How do you grip a surface where oily rings sit among long, positively charged side chains? The rings call for shelter from water, while the charges need either water or a polar partner. That was the problem posed by our site on an RNA 2',3'-cyclic phosphodiesterase from Methanobacteriaceae.

The target sequence: MRAFLAVDVDSTLNYEIQKVQKELKKTAAPLKMVEPENLHFTFKFFGEISPTQTENIIQITQDKLEKYKSFPLNIKGTGVFPSMGYMRVIWLGVEEPEQFSQLQRDLDQEFVKMGFKKERSYIPHLTIARVKGPRNKEILAETVQKLESIEIGQMTLEKIVLKKSELTPVGPIYTDIQQFFI

The starting design, a helical minibinder of 94 residues: MKHMEEFRKAMEKFIRENPVGAEEYMRRFEEAFKKLEEVVREGGPGSEEYKRRLEEAFFKLFDVLHDVYEESQAPQDEYMKVERLLERLHKSLQ

Every structure and every change in binding described here was predicted by a computational model, not observed. Each candidate was made from the running best, initially the starting design, and compared with it. The swaps were always in the binder.

## Candidate 1: Phe59 and Gln73

We begin with glutamate in place of Phe59 and glycine in place of Gln73. Phe59, on helix 3, had rested against the target's Arg88 and its stretch from Val131 to Pro134, while Gln73, in a loop, touched target Phe45.

The candidate ranked lower. The model could not place it reliably, so no contacts explained the result, though losing a large ring was a plausible cost.

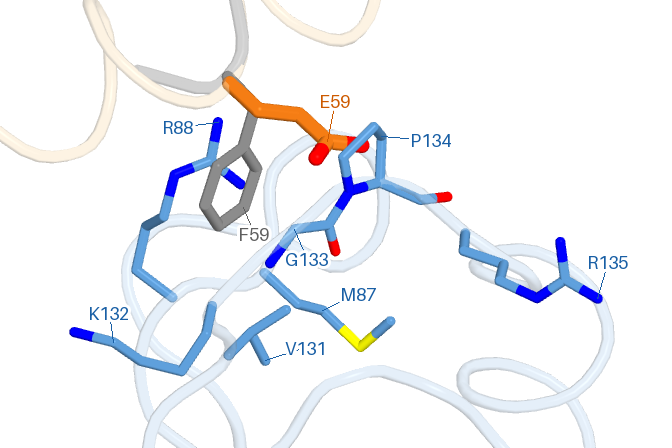
Glutamate in place of Phe59, laid onto the earlier pose near target Arg88 and Pro134, with the old side chain gray, the new one orange and the target blue. Throughout, dashed lines are the polar contacts of just the one model drawn; a bond that most other predictions lack is treated as absent in the text.

## Candidate 2: Val20 and His66

Next came tyrosine in place of Val20 and glutamine in place of His66. The loop valine had grazed target Arg2 and Leu167, and the histidine, on helix 3, lay against target Arg88.

Predicted affinity decreased. With no dependable structure, neither swap could be singled out.

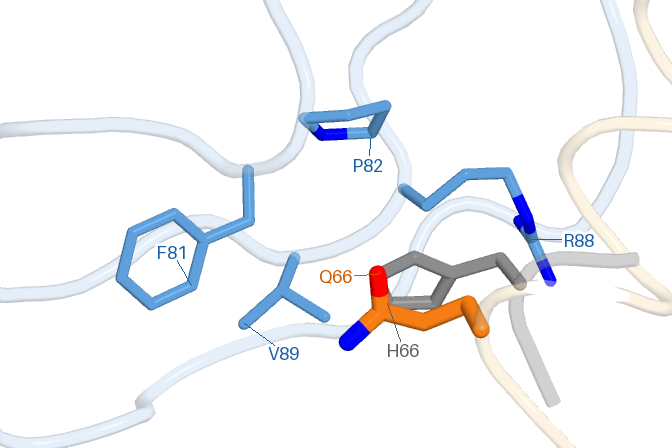
Glutamine in place of His66, near target Phe81 and Arg88.

## Candidate 3: Tyr69 and Gln73

This candidate had glutamine in place of Tyr69 and tryptophan in place of Gln73. Tyr69, on helix 3, had met target Arg120 through packing and a backbone hydrogen bond, and Gln73 touched target Phe45.

By the model, it was less likely to bind. Its placement was uncertain, leaving the cause open.

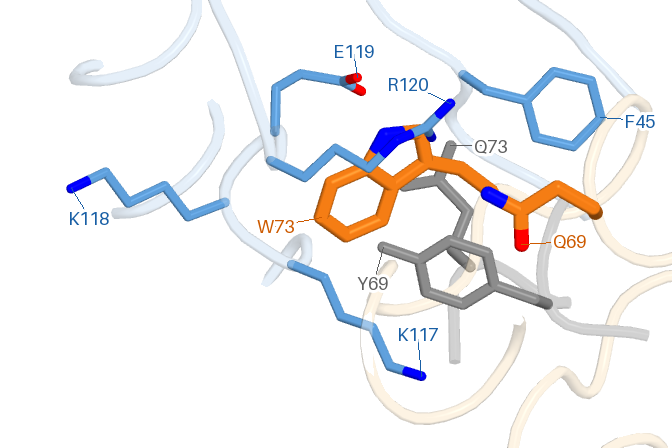
Glutamine in place of Tyr69 and tryptophan in place of Gln73, near target Phe45 and Arg120.

## Candidate 4: Gln73

What about just glutamate in place of Gln73, the neighbor of target Phe45?

The ranking hardly moved, and the swap was not kept. The binder shifted, with Glu73 lying against target Lys117 and making a backbone hydrogen bond to it. Gains and losses across the interface apparently canceled.

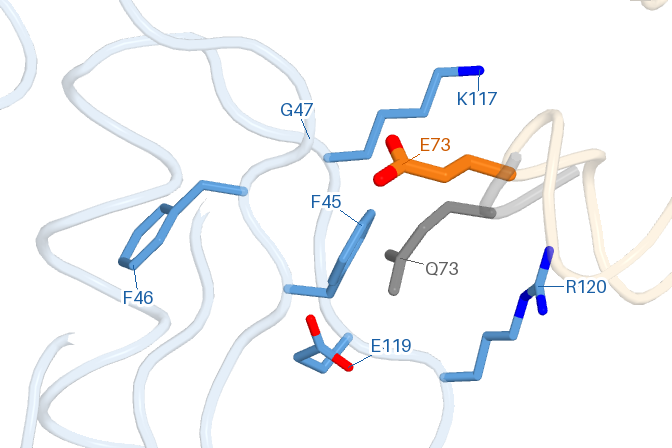
Glutamate in place of Gln73, near target Phe45 and Lys117.

## Candidate 5: Val20

Here we had glutamate in place of Val20, which had only brushed target Arg2 and Leu167.

Predicted affinity stayed about level, so the starting design remained the running best. Glu20 formed a salt bridge with Arg2, but binder Gln73 left target Phe45. Perhaps the new ion pair barely repaid the cost of displacing water.

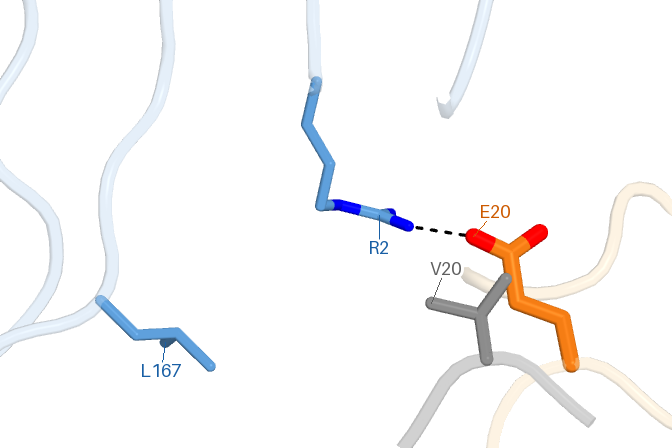
Glutamate in place of Val20, near target Arg2 and Leu167.

## Candidate 6: Glu83

On helix 4 came phenylalanine in place of Glu83, which had scarcely reached target Pro82.

Predicted affinity increased greatly, and this became the running best. The ring settled against target Pro82 and Tyr86, while binder His66, Tyr69 and Tyr79 all gained contact with target Phe81. An aromatic face probably suited this largely nonpolar patch much better than a carboxylate.

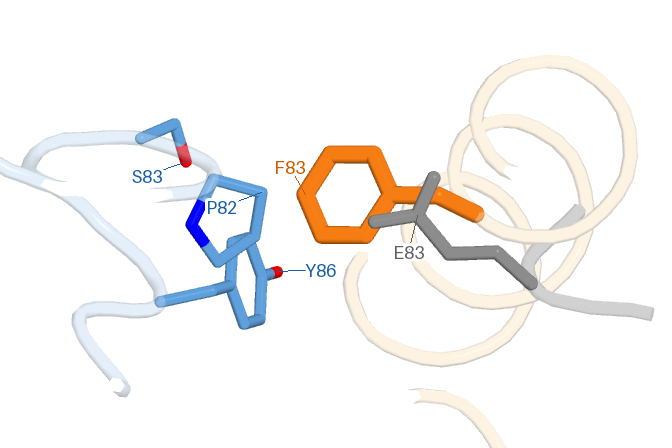
Phenylalanine in place of Glu83, near target Pro82, Ser83 and Tyr86.

## Candidate 7: Phe59 and Tyr69

Now consider tyrosine in place of Phe59 and glutamate in place of Tyr69. Phe59 had covered target Arg88 and Val131 through Pro134, and Tyr69 touched target Phe81 and Arg120.

This candidate ranked far lower. Tyr59 hydrogen-bonded to the backbone of target Lys132 and Gly133 but left Arg88 and Val131. Glu69 found no lasting partner, and neighboring packing around Phe81 came apart. Either swap could have been responsible.

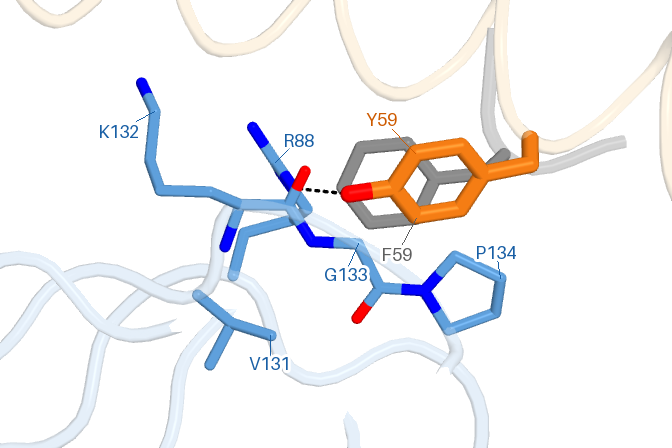
Tyrosine in place of Phe59, near target Lys132, Gly133 and Pro134.

## Candidate 8: Phe83

The next swap put asparagine in place of Phe83, whose ring had lain against target Pro82 and Tyr86.

The model judged binding less likely. Asn83 kept Pro82 but lost Tyr86, suggesting that a small amide could not span the patch.

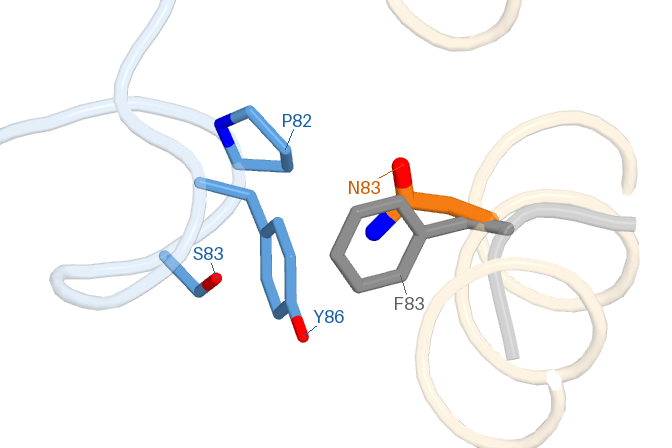
Asparagine in place of Phe83, near target Pro82 and Tyr86.

## Candidate 9: Glu55 and Phe59

Helix 3 received isoleucine in place of Glu55 and aspartate in place of Phe59. Glu55 had formed a salt bridge with target Lys137, beside the surface around target Pro134 that Phe59 covered.

Predicted affinity decreased sharply. Ile55 touched Pro134 and Asp59 paired with target Arg88, but the Lys137 bridge disappeared, as did packing on target Val131 and Lys132. The new contacts apparently could not compensate.

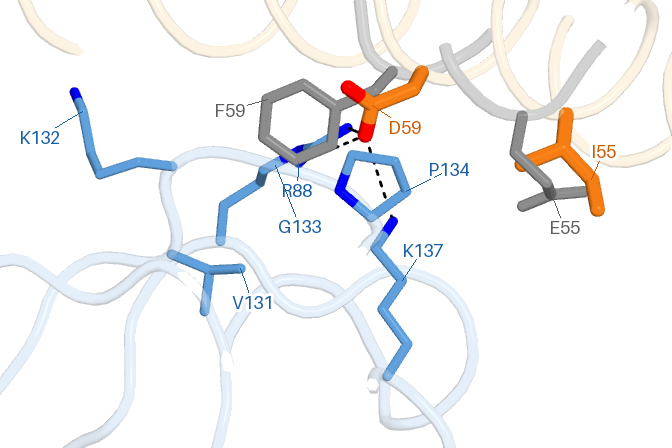
Isoleucine in place of Glu55 and aspartate in place of Phe59, near target Arg88, Pro134 and Lys137.

## Candidate 10: Phe59 and Val64

Glutamate in place of Phe59 came with isoleucine in place of Val64. Phe59 had spanned target Arg88 and Val131 through Pro134, whereas Val64 had no consistent target contact.

The pair ranked much lower. The binder shifted, Glu59 merely skimmed target Lys132 and Pro134, and Ile64 stayed out of the interface. The missing ring was the likelier cause, though it was not tested alone.

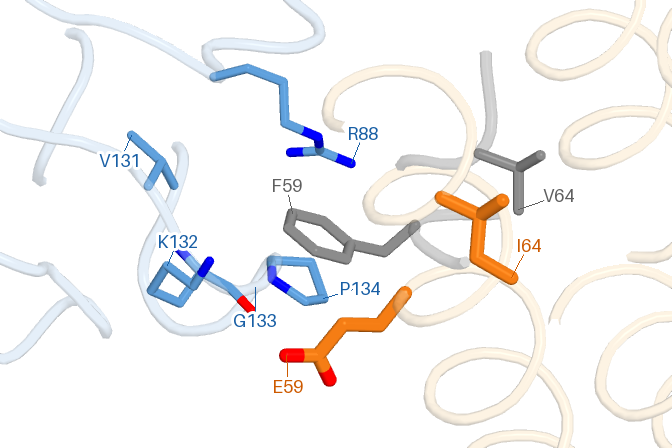
Glutamate in place of Phe59 and isoleucine in place of Val64, with target Lys132 and Pro134.

## Candidate 11: Phe62 and Asp63

Along helix 3, we had leucine in place of Phe62 and glutamate in place of Asp63. The former residues had leaned on target Tyr86 and grazed target Arg88, respectively.

The candidate ranked higher, and both swaps were carried forward. Leu62 touched both Tyr86 and Arg88, while Glu63 remained marginal. Binder Phe83 also reached target Ser83, and binder Leu86 met target Tyr86. Leucine may have allowed a closer fit, but the swaps were not separated.

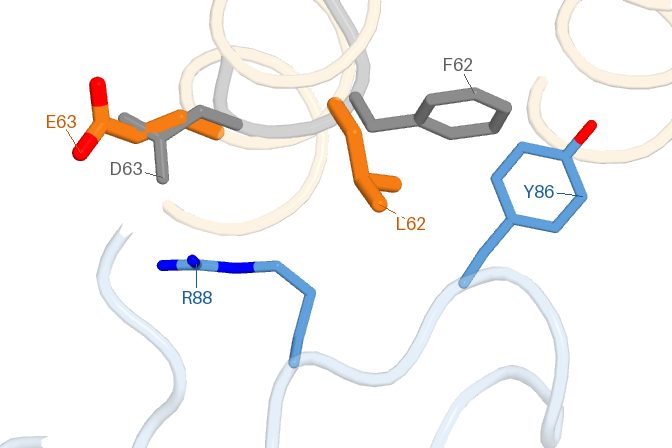
Leucine in place of Phe62 and glutamate in place of Asp63, near target Tyr86 and Arg88.

## Candidate 12: Phe83

Then came aspartate in place of Phe83, which by now covered target Pro82, Ser83 and Tyr86.

Binding became far less likely, by the model. Asp83 hydrogen-bonded to Tyr86 and formed a salt bridge with target Arg88, but the binder moved and its Glu55 lost target Lys137. Those polar bonds seemed a poor exchange for the ring's packing.

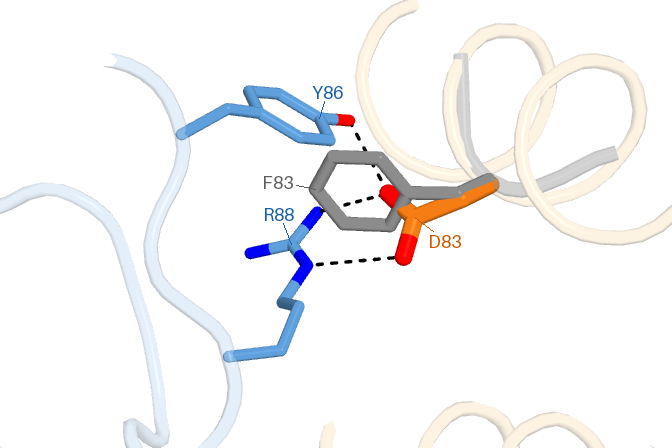
Aspartate in place of Phe83, near target Tyr86 and Arg88, with the old binder laid onto the new pose.

## Candidate 13: Phe83

How about threonine in place of Phe83, facing that same target patch?

Predicted affinity decreased. Thr83 reached only target Pro82, and binder Leu86 lost target Tyr86. Like asparagine, threonine was probably too small to cover the surface.

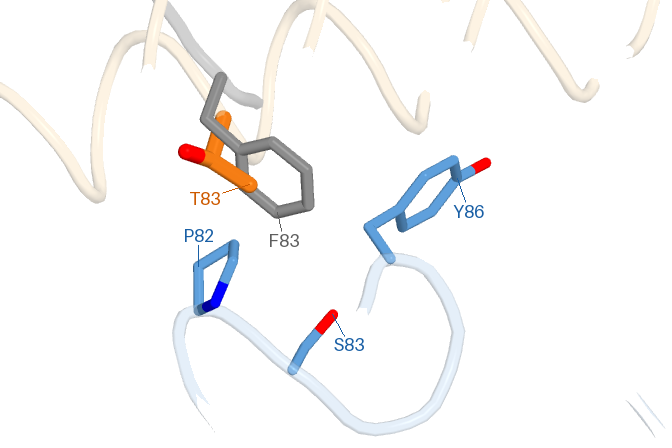
Threonine in place of Phe83, near target Pro82, Ser83 and Tyr86.

## Candidate 14: Tyr69 and Tyr79

This one combined methionine in place of Tyr69 with leucine in place of Tyr79. Both rings had touched target Phe81, with Tyr69 also on target Arg120 and Tyr79 on target Pro82.

It ranked lower. Met69 kept its packing partners but not the backbone hydrogen bond to Arg120, and Leu79 hardly reached Phe81. Being nonpolar was apparently not enough at one or both positions.

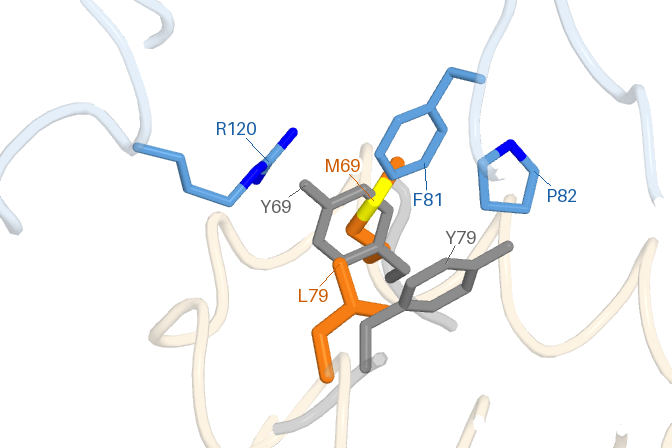
Methionine in place of Tyr69 and leucine in place of Tyr79, near target Phe81, Pro82 and Arg120.

## Candidate 15: His90

Further along helix 4 came phenylalanine in place of His90, which had both pressed against and hydrogen-bonded to target Tyr86.

Predicted affinity decreased steeply. Phe90 still touched Tyr86, but the hydrogen bond vanished, along with binder Leu86's contact there. This position likely depended on histidine's ring nitrogens, which phenylalanine lacks.

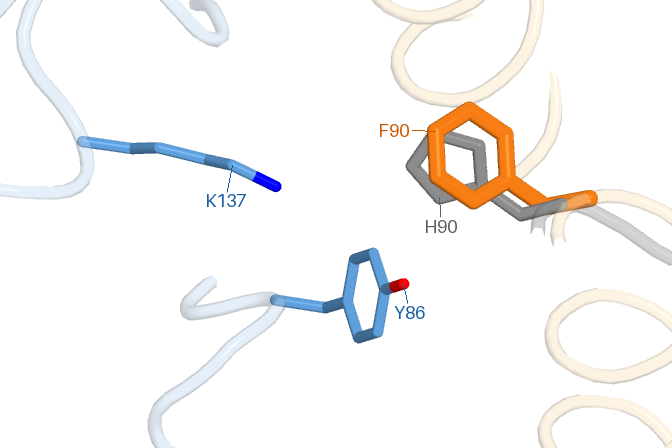
Phenylalanine in place of His90, with target Tyr86 and Lys137.

## Candidate 16: Tyr79

On the same helix came phenylalanine in place of Tyr79, which had rested on target Phe81 and Pro82.

The model found this candidate more likely to bind, and it became the running best. Phe79 kept both partners, while target Arg88 gained a hydrogen bond from binder His66 and a salt bridge from binder Asp67. Dropping the hydroxyl may have eased burial while preserving the ring's reach.

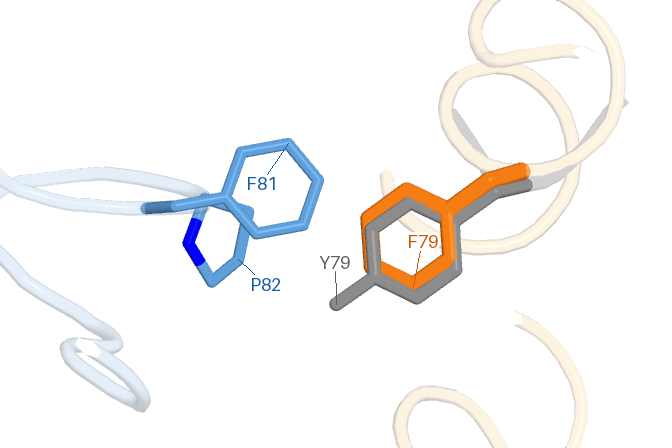
Phenylalanine in place of Tyr79, near target Phe81 and Pro82.

## Candidate 17: Phe59 and Phe83

Here we had glutamate in place of Phe59 and valine in place of Phe83. One ring had covered target Arg88 and Val131 through Pro134, the other target Pro82, Ser83 and Tyr86.

The candidate ranked far lower. Glu59 paired with Arg88 but lost Val131 and Lys132, and Val83 touched only Pro82. Thinner packing at both patches probably contributed.

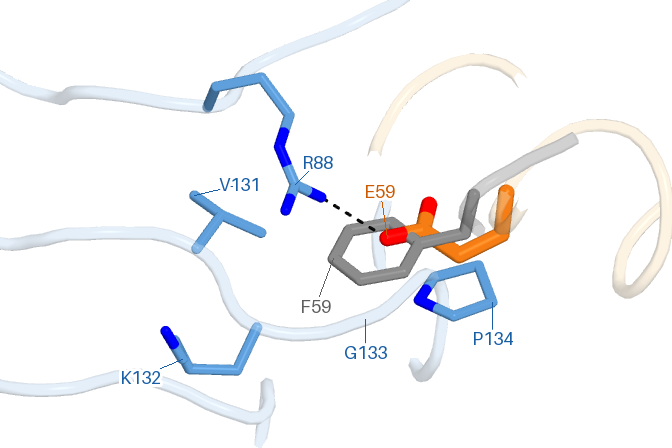
Glutamate in place of Phe59, near target Arg88, Gly133 and Pro134.

## What the predictions favored

The overall best was candidate 16, which ranked far higher than the start. It carried leucine in place of Phe62, glutamate in place of Asp63, and phenylalanine in place of both Tyr79 and Glu83.

Its sequence: MKHMEEFRKAMEKFIRENPVGAEEYMRRFEEAFKKLEEVVREGGPGSEEYKRRLEEAFFKLLEVLHDVYEESQAPQDEFMKVFRLLERLHKSLQ

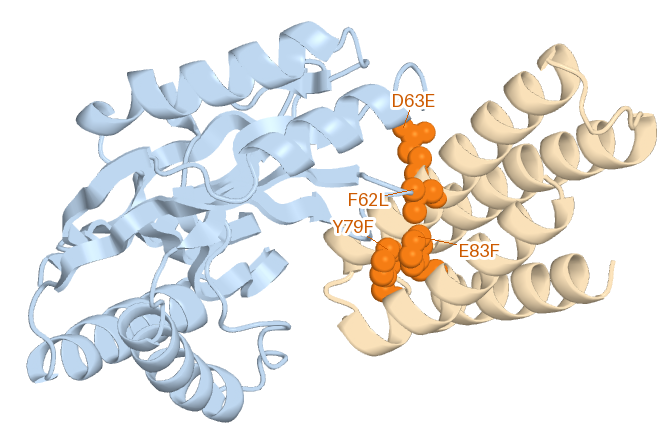
The final complex, with the target pale blue, the binder pale orange and side chains that differ from the start as orange spheres.

So what did this target want? The predictions favored broad, nonpolar rings on helix 4: Phe83 against target Pro82, Ser83 and Tyr86, and Phe79 against target Phe81 and Pro82. On helix 3, they favored Phe59 over target Val131 through Pro134, Tyr69 against target Phe81 and Arg120, and Leu62 beside target Tyr86, although those positions were only changed in paired swaps.

Around that packing, the favored design kept polar partners: His90 hydrogen-bonding to target Tyr86, His66 and Asp67 engaging target Arg88, and glutamates meeting target Lys137, Arg130 and Arg2. The things to avoid, by the model, were small or charged side chains at binder position 83, acids at 59 and a purely nonpolar ring at 90. Even on this positively charged site, no candidate that traded a ring for a salt bridge ranked higher.